The target is the putative pterin-4-alpha-carbinolamine dehydratase from Actinomycetes.

Target sequence: MDLLDDSEVRRRLGETPQWRREGDEIRRTVTAPDFPTAIRIVDEIAVEAEKLNHHPDIDIRWRTLHLTLSTHDAGGLTEMDFTLAARIDEIAASHGG

Starting minibinder sequence: SREARLAYALFLRLLRRIYAAHRKYGGRLSARLAREDGRYVLSAEFEPKNPDAEAEYASLRKYRTIYLRRFR

Co-folded model of the target and the binder:
């Protein structure tokens, strides 16, 4: 899987405006309406991550999720990071996040 | 991968146990699943300090930091 260059990363971030680049990673915060909903969001993210064989870091603080995506084997950001980010955005939107 | 699937399953199990403890005893909860140095790291932190729940919290503390096998 090939690293995206800076111009491609900028383009893809334009399509996923909830995500911010931080070095070799992209990050997003999702605040759910309550804790059971936050857990459900994590469940659905896990399903998508397994389908894509690509997994975010997840930090949950009560009903707030801090999500980080990177392709560790590539040492940076790849198309897969943005594919999963878009899926996560759909999941979050479906649960009021 | 099998390692990622296991790490996520353990993370979800931990979250459900933490939620059960929260419902029973209250408090603040945080948990983290991250990939560090080729391994999955699971950790959790609990507040409050409910004395009546100390035995329950002691059981959950074994999930404070878990290092899982390296990815293939």
């Amino acid at each position: 899987m090939d690293l995206l260059d800076d111009s491609e990363v900028r383009r893809r971030l334009g399509e996923t405006p909830q995500w911010r680049r931080e070095g070799d990673e992209i990050r997003r915060t999702v605040t759910a309406p309550d804790f059971p909903t936050a857990i459900r969001i994590v469940d659905e993210i896990a399903v998508e991550a397994e389908k894509l064989n690509h997994h975010p870091d997840i930090d949950i603080r009560w009903r707030t999720l801090h999500l980080t995506l990177s392709t560790h084997d590539a040492g940076g950001l790849t198309e897969m990071d943005f594919t999963l980010a878009a899926r996560i955005d759909e999941i979050a939107a479906s649960h009021g996040g | 991968s099998r390692e990622a699937r296991l790490a996520y399953a353990l993370f979800l199990r931990l979250l459900r146990r933490i939620y059960a403890a929260h419902r029973k005893y209250g408090g603040r909860l945080s948990a983290r699943l991250a990939r560090e140095d080729g391994r999955y790291v699971l950790s959790a932190e609990f507040e409050p300090k409910n004395p009546d729940a100390e035995a329950e919290y002691a059981s959950l503390r074994k999930y404070r930091t878990i290092y899982l096998r390296r990815f293939r």

All structures and binding effects described here are predicted by computation, and none has been measured in the laboratory.

## Trial 1: p.Tyr8Lys

Provided p.Tyr8Lys is present, the binder's hold on the target is predicted to loosen relative to the reference, the best design so far (here, the starting one). Tyr8, in the binder's first helix, rests against target Ala46, His55 and Ile58 and hydrogen-bonds to the backbone of Pro56. Lysine only grazes Ala46 and Glu50, and binder Ala4 and Leu29 lose their contacts with target His55 and Trp62, respectively. A flexible, charged chain probably cannot replace a ring that both covers this surface and carries a hydroxyl to the backbone.

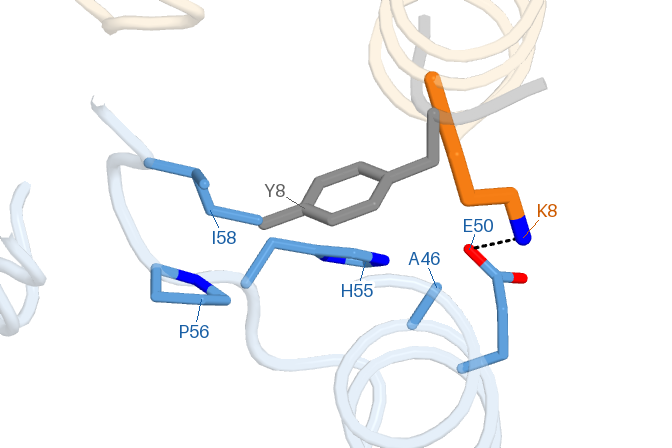
The p.Tyr8Lys site, with the old side chain in gray, the new one in orange, and target Ala46, Glu50, His55, Pro56 and Ile58 in blue. The close-ups each come from a single predicted structure, whose polar contacts are dashed; the text goes by what most predictions agree on, which may be fewer bonds.

## Trial 2: p.Ala31Tyr

Carrying p.Ala31Tyr, the binder is predicted to bind far more weakly than the reference. Ala31 lies in the binder's first strand, where its backbone hydrogen-bonds to that of target Ile60. With tyrosine, the model finds no reliable placement for the binder. A plausible explanation is that the closely paired strands leave room for a methyl group but not for an aromatic ring.

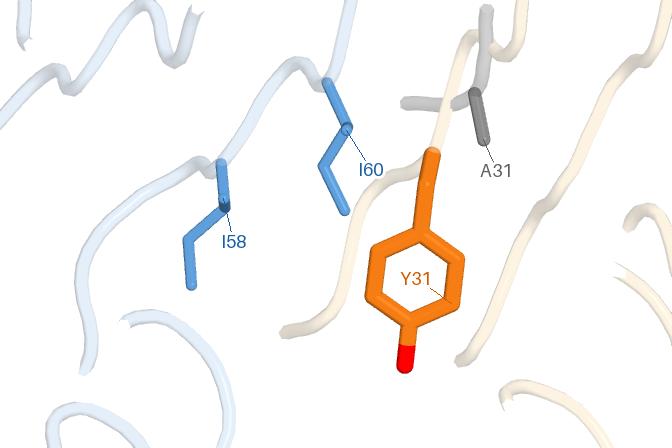
The p.Ala31Tyr site, with target Ile58 and Ile60.

## Trial 3: p.Ala34Arg

Given p.Ala34Arg, predicted binding stays about level. Ala34, further along the same strand, touches target Asp57, and arginine does the same. The opposite charges form no salt bridge in the model, which may be why the longer side chain adds nothing. The reference keeps alanine.

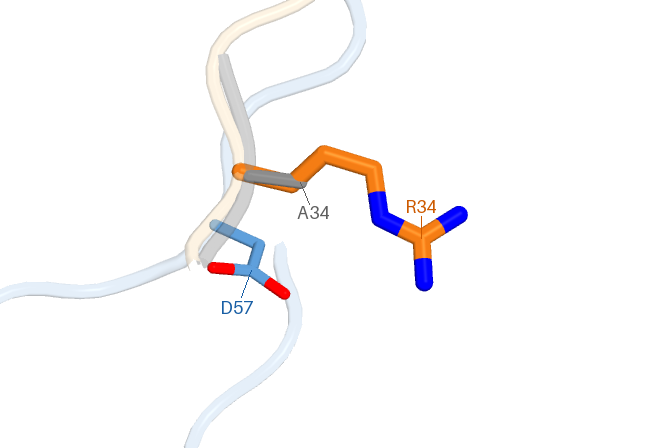
The p.Ala34Arg site, with target Asp57.

## Trial 4: p.Arg35Asn

For p.Arg35Asn, the predicted binding outlook is neutral. Both residues at this strand position hydrogen-bond through their backbone to target Asp57 and lie against His72. A main-chain bond needs no particular side chain, so arginine's length and charge appear dispensable here. The swap is not carried forward.

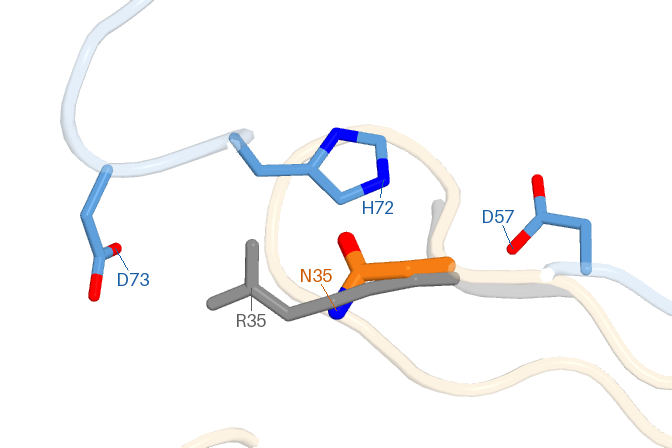
The p.Arg35Asn site, with target Asp57, His72 and Asp73.

## Trial 5: p.Leu12Tyr

Variant p.Leu12Tyr is predicted to lower affinity. Leu12, in the binder's first helix, sits against Val42 and Asp43 on a target helix. The tyrosine variant yields no dependable model of the complex, so its contacts cannot be read. The ring may be too bulky for the space between the helices.

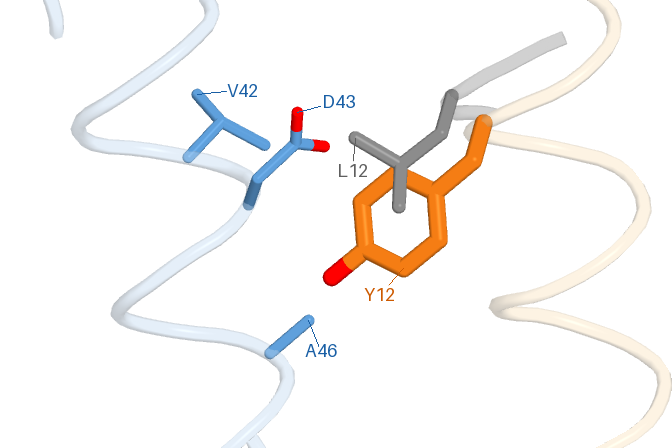
The p.Leu12Tyr site, with target Val42, Asp43 and Ala46.

## Trial 6: p.Leu33Glu

The effect of p.Leu33Glu on binding is predicted to be strongly unfavorable. Leu33, in the binder's first strand, pairs backbone to backbone with target Ile58. With glutamate, the binder's position on the target becomes uncertain. A carboxylate is costly to shield from water, and it probably suits neither the nonpolar Ile58 nor the acidic target residues flanking it, Asp57 and Asp59.

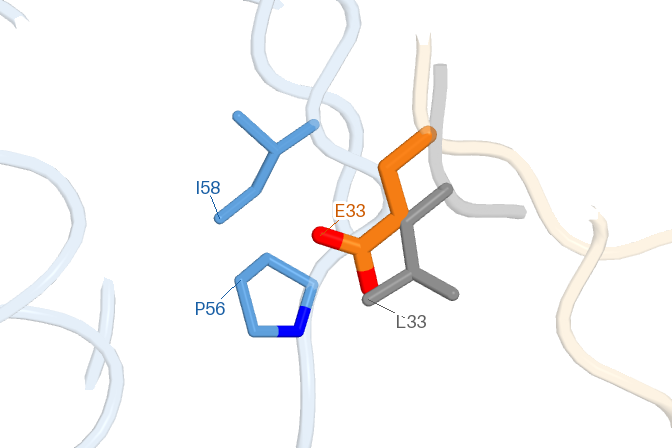
The p.Leu33Glu site, with target Pro56 and Ile58.

## Trial 7: p.Leu12Phe

Provided p.Leu12Phe is present, the binder's hold is expected to loosen. Phenylalanine keeps leucine's contacts with target Val42 and Asp43 and also reaches Ala46, but the neighboring binder residue Phe11 loses touch with Val42. Since tyrosine also fares worse here, the likely difficulty is the size and shape of the ring rather than a hydroxyl.

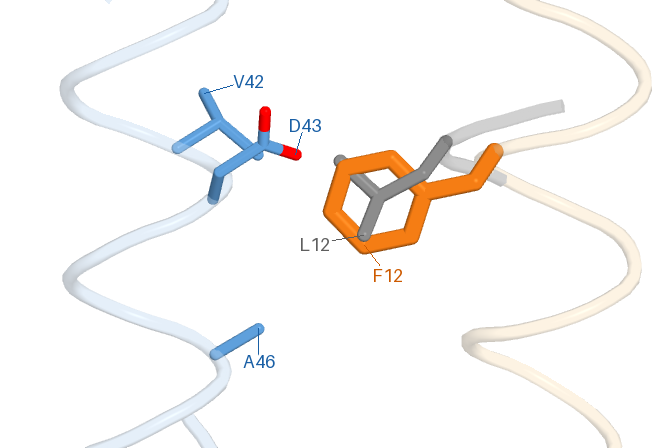
The p.Leu12Phe site, with target Val42, Asp43 and Ala46.

## Trial 8: p.Ile18Leu

Carrying p.Ile18Leu, the binder improves on the reference in predicted binding. Neither residue at this position in the first helix makes lasting contact with the target, so the contacts do not explain the gain. Leucine favors helices more than the beta-branched isoleucine does, and it may steady the binder's own fold. This variant becomes the reference.

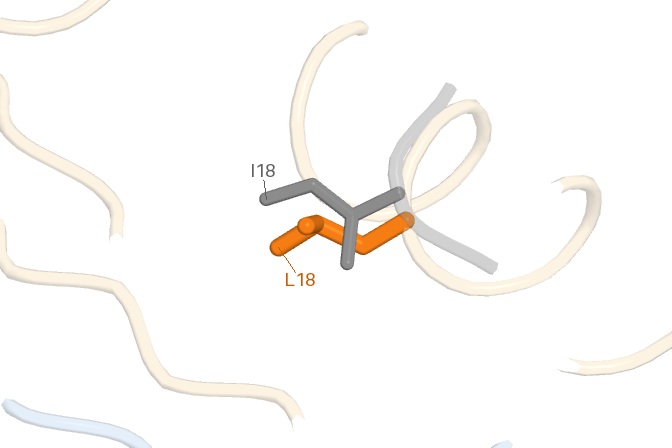
The p.Ile18Leu site, with no target residue close enough to be drawn.

## Trial 9: p.Ala21Pro

Given p.Ala21Pro, predicted binding drops. Position 21 in the binder's first helix has no steady contact with the target before or after the swap. Proline lacks the amide hydrogen that helical hydrogen bonding requires, so it may distort the segment that presents binder Tyr19 and His22 to the target. The reference keeps alanine.

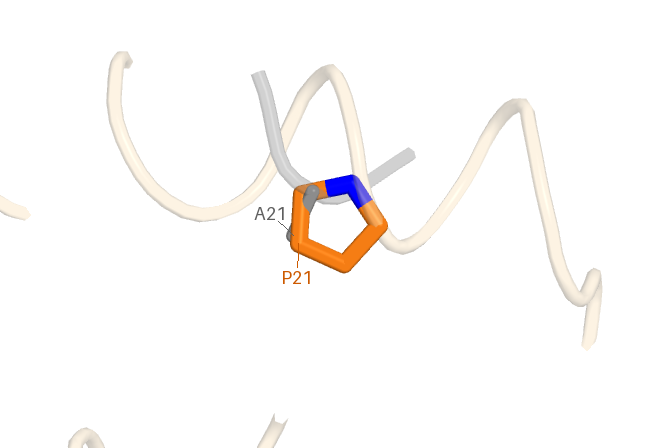
The p.Ala21Pro site, with no target residue near enough to show.

## Trial 10: p.Arg35His

For p.Arg35His, the predicted binding outlook is negative. In the current reference, binder Arg35 makes its backbone hydrogen bond to target Asp57 without steadily touching His72. Histidine keeps that bond and adds contact with His72, so the contacts do not account for the decline. Asparagine is tolerated in trial 4, which suggests that lost charge alone is not the cause either.

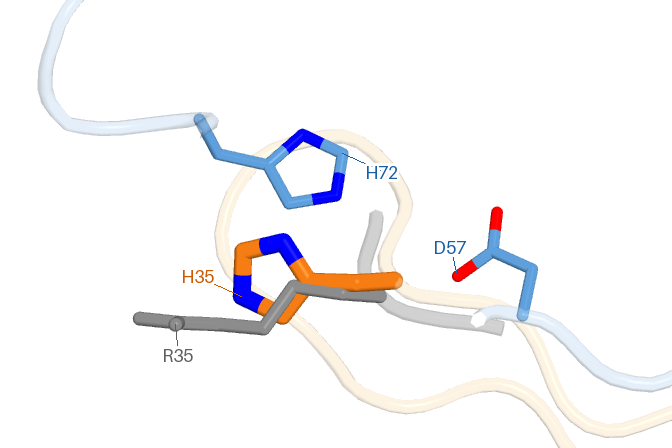
The p.Arg35His site, with target Asp57 and His72.

## Trial 11: p.His22Asn

Variant p.His22Asn is classed as affinity-lowering in the predictions. His22, late in the binder's first helix, leans on target Trp62, whereas asparagine has no lasting target contact. Elsewhere, binder Arg16 gains a salt bridge with target Asp43 and binder Tyr19 gains contact with Ile39, but these evidently do not compensate. The histidine ring probably offers tryptophan a broader surface than a small amide can.

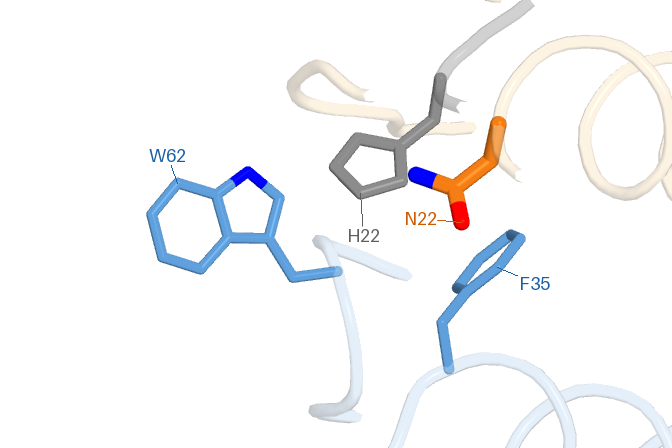
The p.His22Asn site, with target Phe35 and Trp62.

## Trial 12: p.Leu12Phe

The swap p.Leu12Phe, now made on the reference containing Leu18, is predicted to be unfavorable. The ring again adds target Ala46 to the contacts with Val42 and Asp43. Binder Arg16 gains a salt bridge with target Asp43 and binder His22 reaches Phe35, but binder Phe11 and Leu15 both lose Val42, and Leu29 loses Trp62. As in trial 7, the ring seems to extend its own reach at the expense of its neighbors' fit.

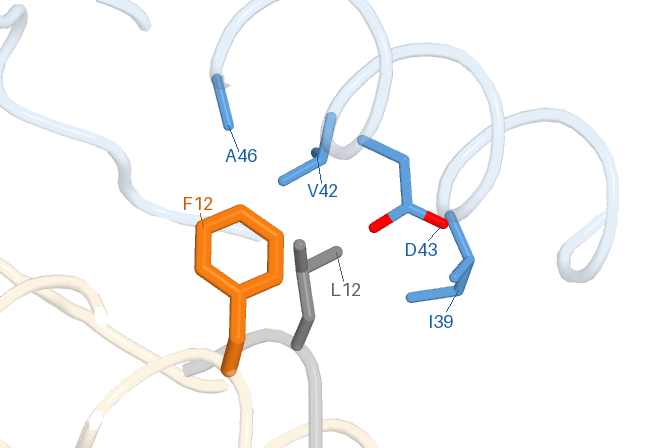
The p.Leu12Phe site, with target Ile39, Val42, Asp43 and Ala46.

## Trial 13: p.Leu33Arg

Provided p.Leu33Arg is present, the binder's hold is predicted to loosen sharply. Arginine retains leucine's backbone pairing with target Ile58 and adds a hydrogen bond to the Pro56 backbone and a salt bridge with Asp57. However, binder Phe11 loses target Val42, and binder Leu12 loses both Val42 and Asp43. The new polar bonds apparently come at the cost of helix packing. With glutamate also far worse, the position seems to need a nonpolar side chain rather than either charge.

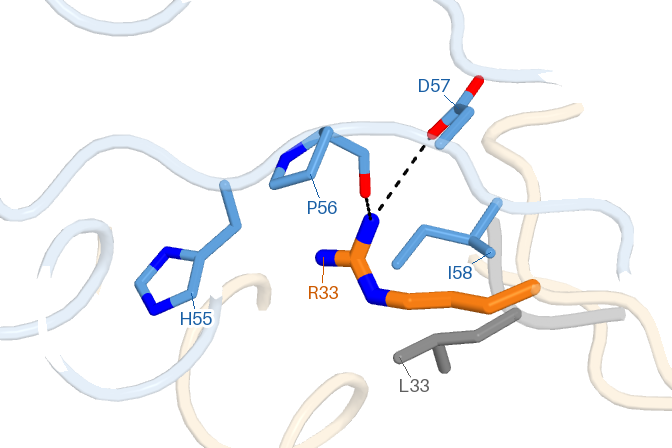
The p.Leu33Arg site, with target His55, Pro56, Asp57 and Ile58.

## Trial 14: p.Leu33Ile

Carrying p.Leu33Ile, the binder is predicted to bind better than the reference. Isoleucine preserves the backbone pairing with target Ile58 and, unlike leucine, also packs against that residue, although binder Tyr8 loses its own Ile58 contact in this model. Beta-branched residues suit strands, and this one stays nonpolar, so it probably supports both the strand's shape and its fit to the target. The swap joins Leu18 in the new reference.

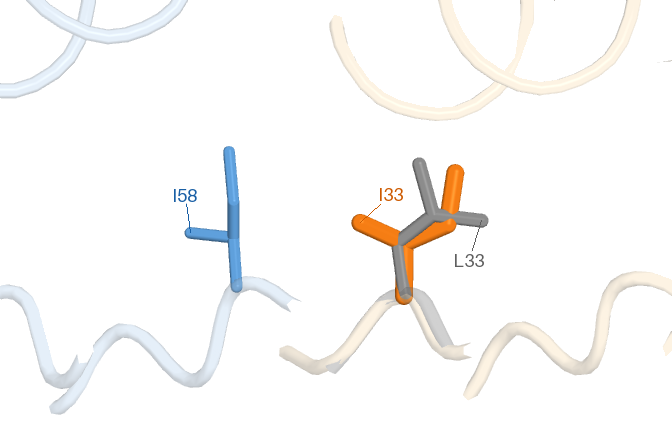
The p.Leu33Ile site, with target Ile58.

## Trial 15: p.Leu29Pro

Given p.Leu29Pro, predicted binding rises. Near the start of the binder's first strand, proline keeps leucine's packing against target Phe35 and Trp62 and its backbone hydrogen bond with Trp62, while binder Arg28 newly meets Trp62. Proline cannot donate a backbone hydrogen bond, but its carbonyl can still accept one. Its rigid ring may hold this end of the strand in a shape suited to the aromatic patch. The variant becomes the reference.

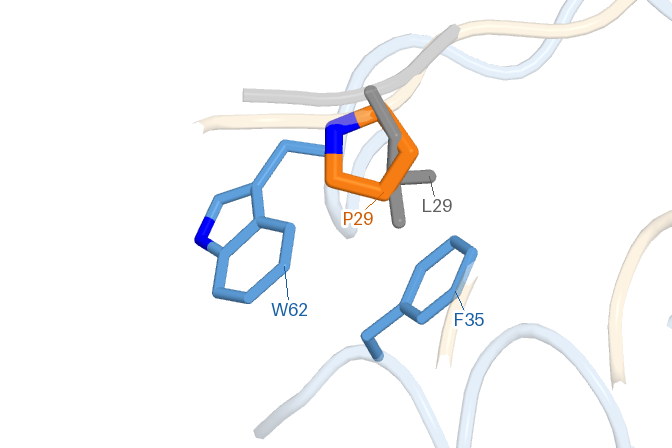
The p.Leu29Pro site, with target Phe35 and Trp62.

## Trial 16: p.Ala58Arg

For p.Ala58Arg, the predicted binding outlook is neutral. Binder position 58 lies in the second helix, and neither residue there engages the target. Binder Tyr8 loses contact with target Ala46, without evident consequence. The site presumably has room for a long, charged side chain, but the swap is not retained.

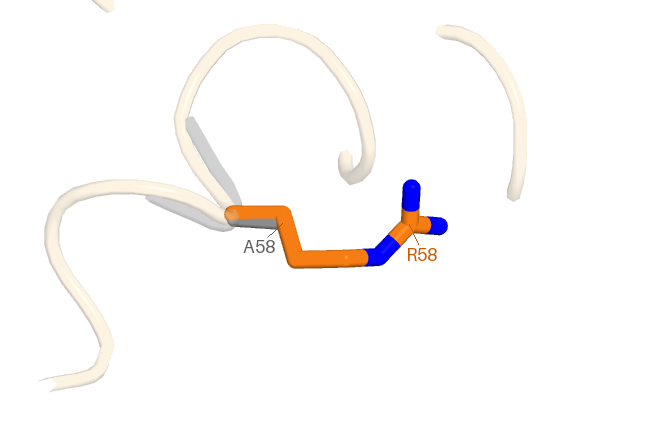
The p.Ala58Arg site, with no target residue within drawing range.

## Trial 17: p.Leu14Met

Variant p.Leu14Met is predicted to roughly preserve affinity. Neither side chain at this position in the binder's first helix makes steady target contact. Both are nonpolar, similar in size and comfortable in helices, so they probably serve the fold equally well. The reference keeps leucine.

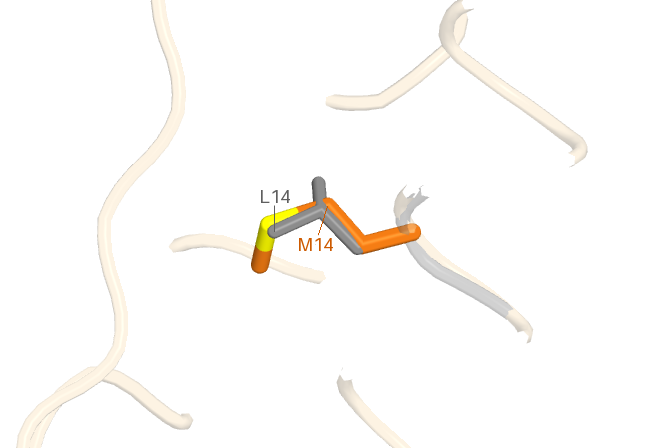
The p.Leu14Met site, with no target residue close enough to appear.

## Trial 18: p.Arg16Lys

The swap p.Arg16Lys has no appreciable predicted effect on binding. Arg16, in the binder's first helix, forms a salt bridge with target Asp43 in the starting design but has no lasting target contact in the current reference. Lysine keeps the positive charge and only brushes target Ile39, so little appears to be gained or lost. The reference keeps arginine.

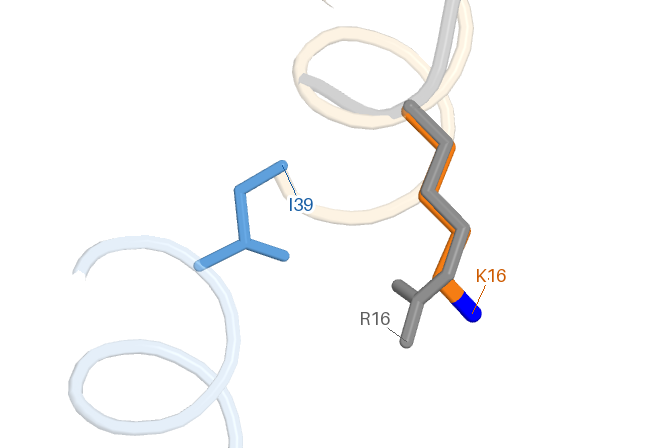
The p.Arg16Lys site, with target Ile39.

## Final design

The best design overall is the reference from trial 15, which carries p.Ile18Leu, p.Leu33Ile and p.Leu29Pro. It is predicted to bind far better than the starting design, and its interface is modelled with confidence.

Final sequence: SREARLAYALFLRLLRRLYAAHRKYGGRPSARIAREDGRYVLSAEFEPKNPDAEAEYASLRKYRTIYLRRFR

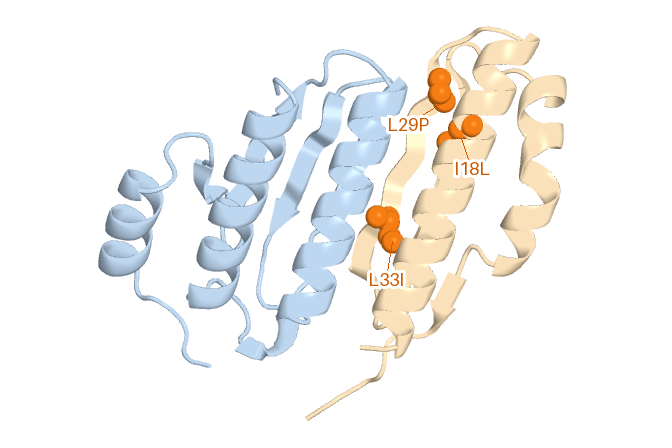
The whole final complex, with the target in pale blue, the binder in pale orange, and side chains that differ from the start as orange spheres.

## What the target wants from a binder

The predictions favor a strand that pairs with the target's backbone, through binder Pro29 with Trp62, Ala31 with Ile60, and Ile33 with Ile58. Among the residues tried, proline is preferred at 29, small alanine at 31, and nonpolar, beta-branched isoleucine at 33. Binder Arg35 adds a backbone hydrogen bond to target Asp57; this position tolerates asparagine but fares worse with histidine.

They also favor a helix that covers the adjoining surface. Binder Tyr8 supplies a ring against target Ala46, His55 and Ile58 and a hydrogen bond to Pro56. Binder Phe11, Leu12 and Leu15 gather around target Val42, with aliphatic leucine preferred at 12. Binder Tyr19 meets target Phe35 and Pro36, and the ring of His22 meets Trp62. Away from the interface, leucine at binder position 18 helps, possibly through the fold, while the swaps tried at 14, 16, 34 and 58 make little difference.

The changes to avoid, by these predictions, are either charge at binder position 33, aromatic bulk at 12 or 31, loss of the ring at 8 or 22, and proline in the helix at 21. An added salt bridge or contact is a poor trade when it disturbs the nonpolar packing around target Val42.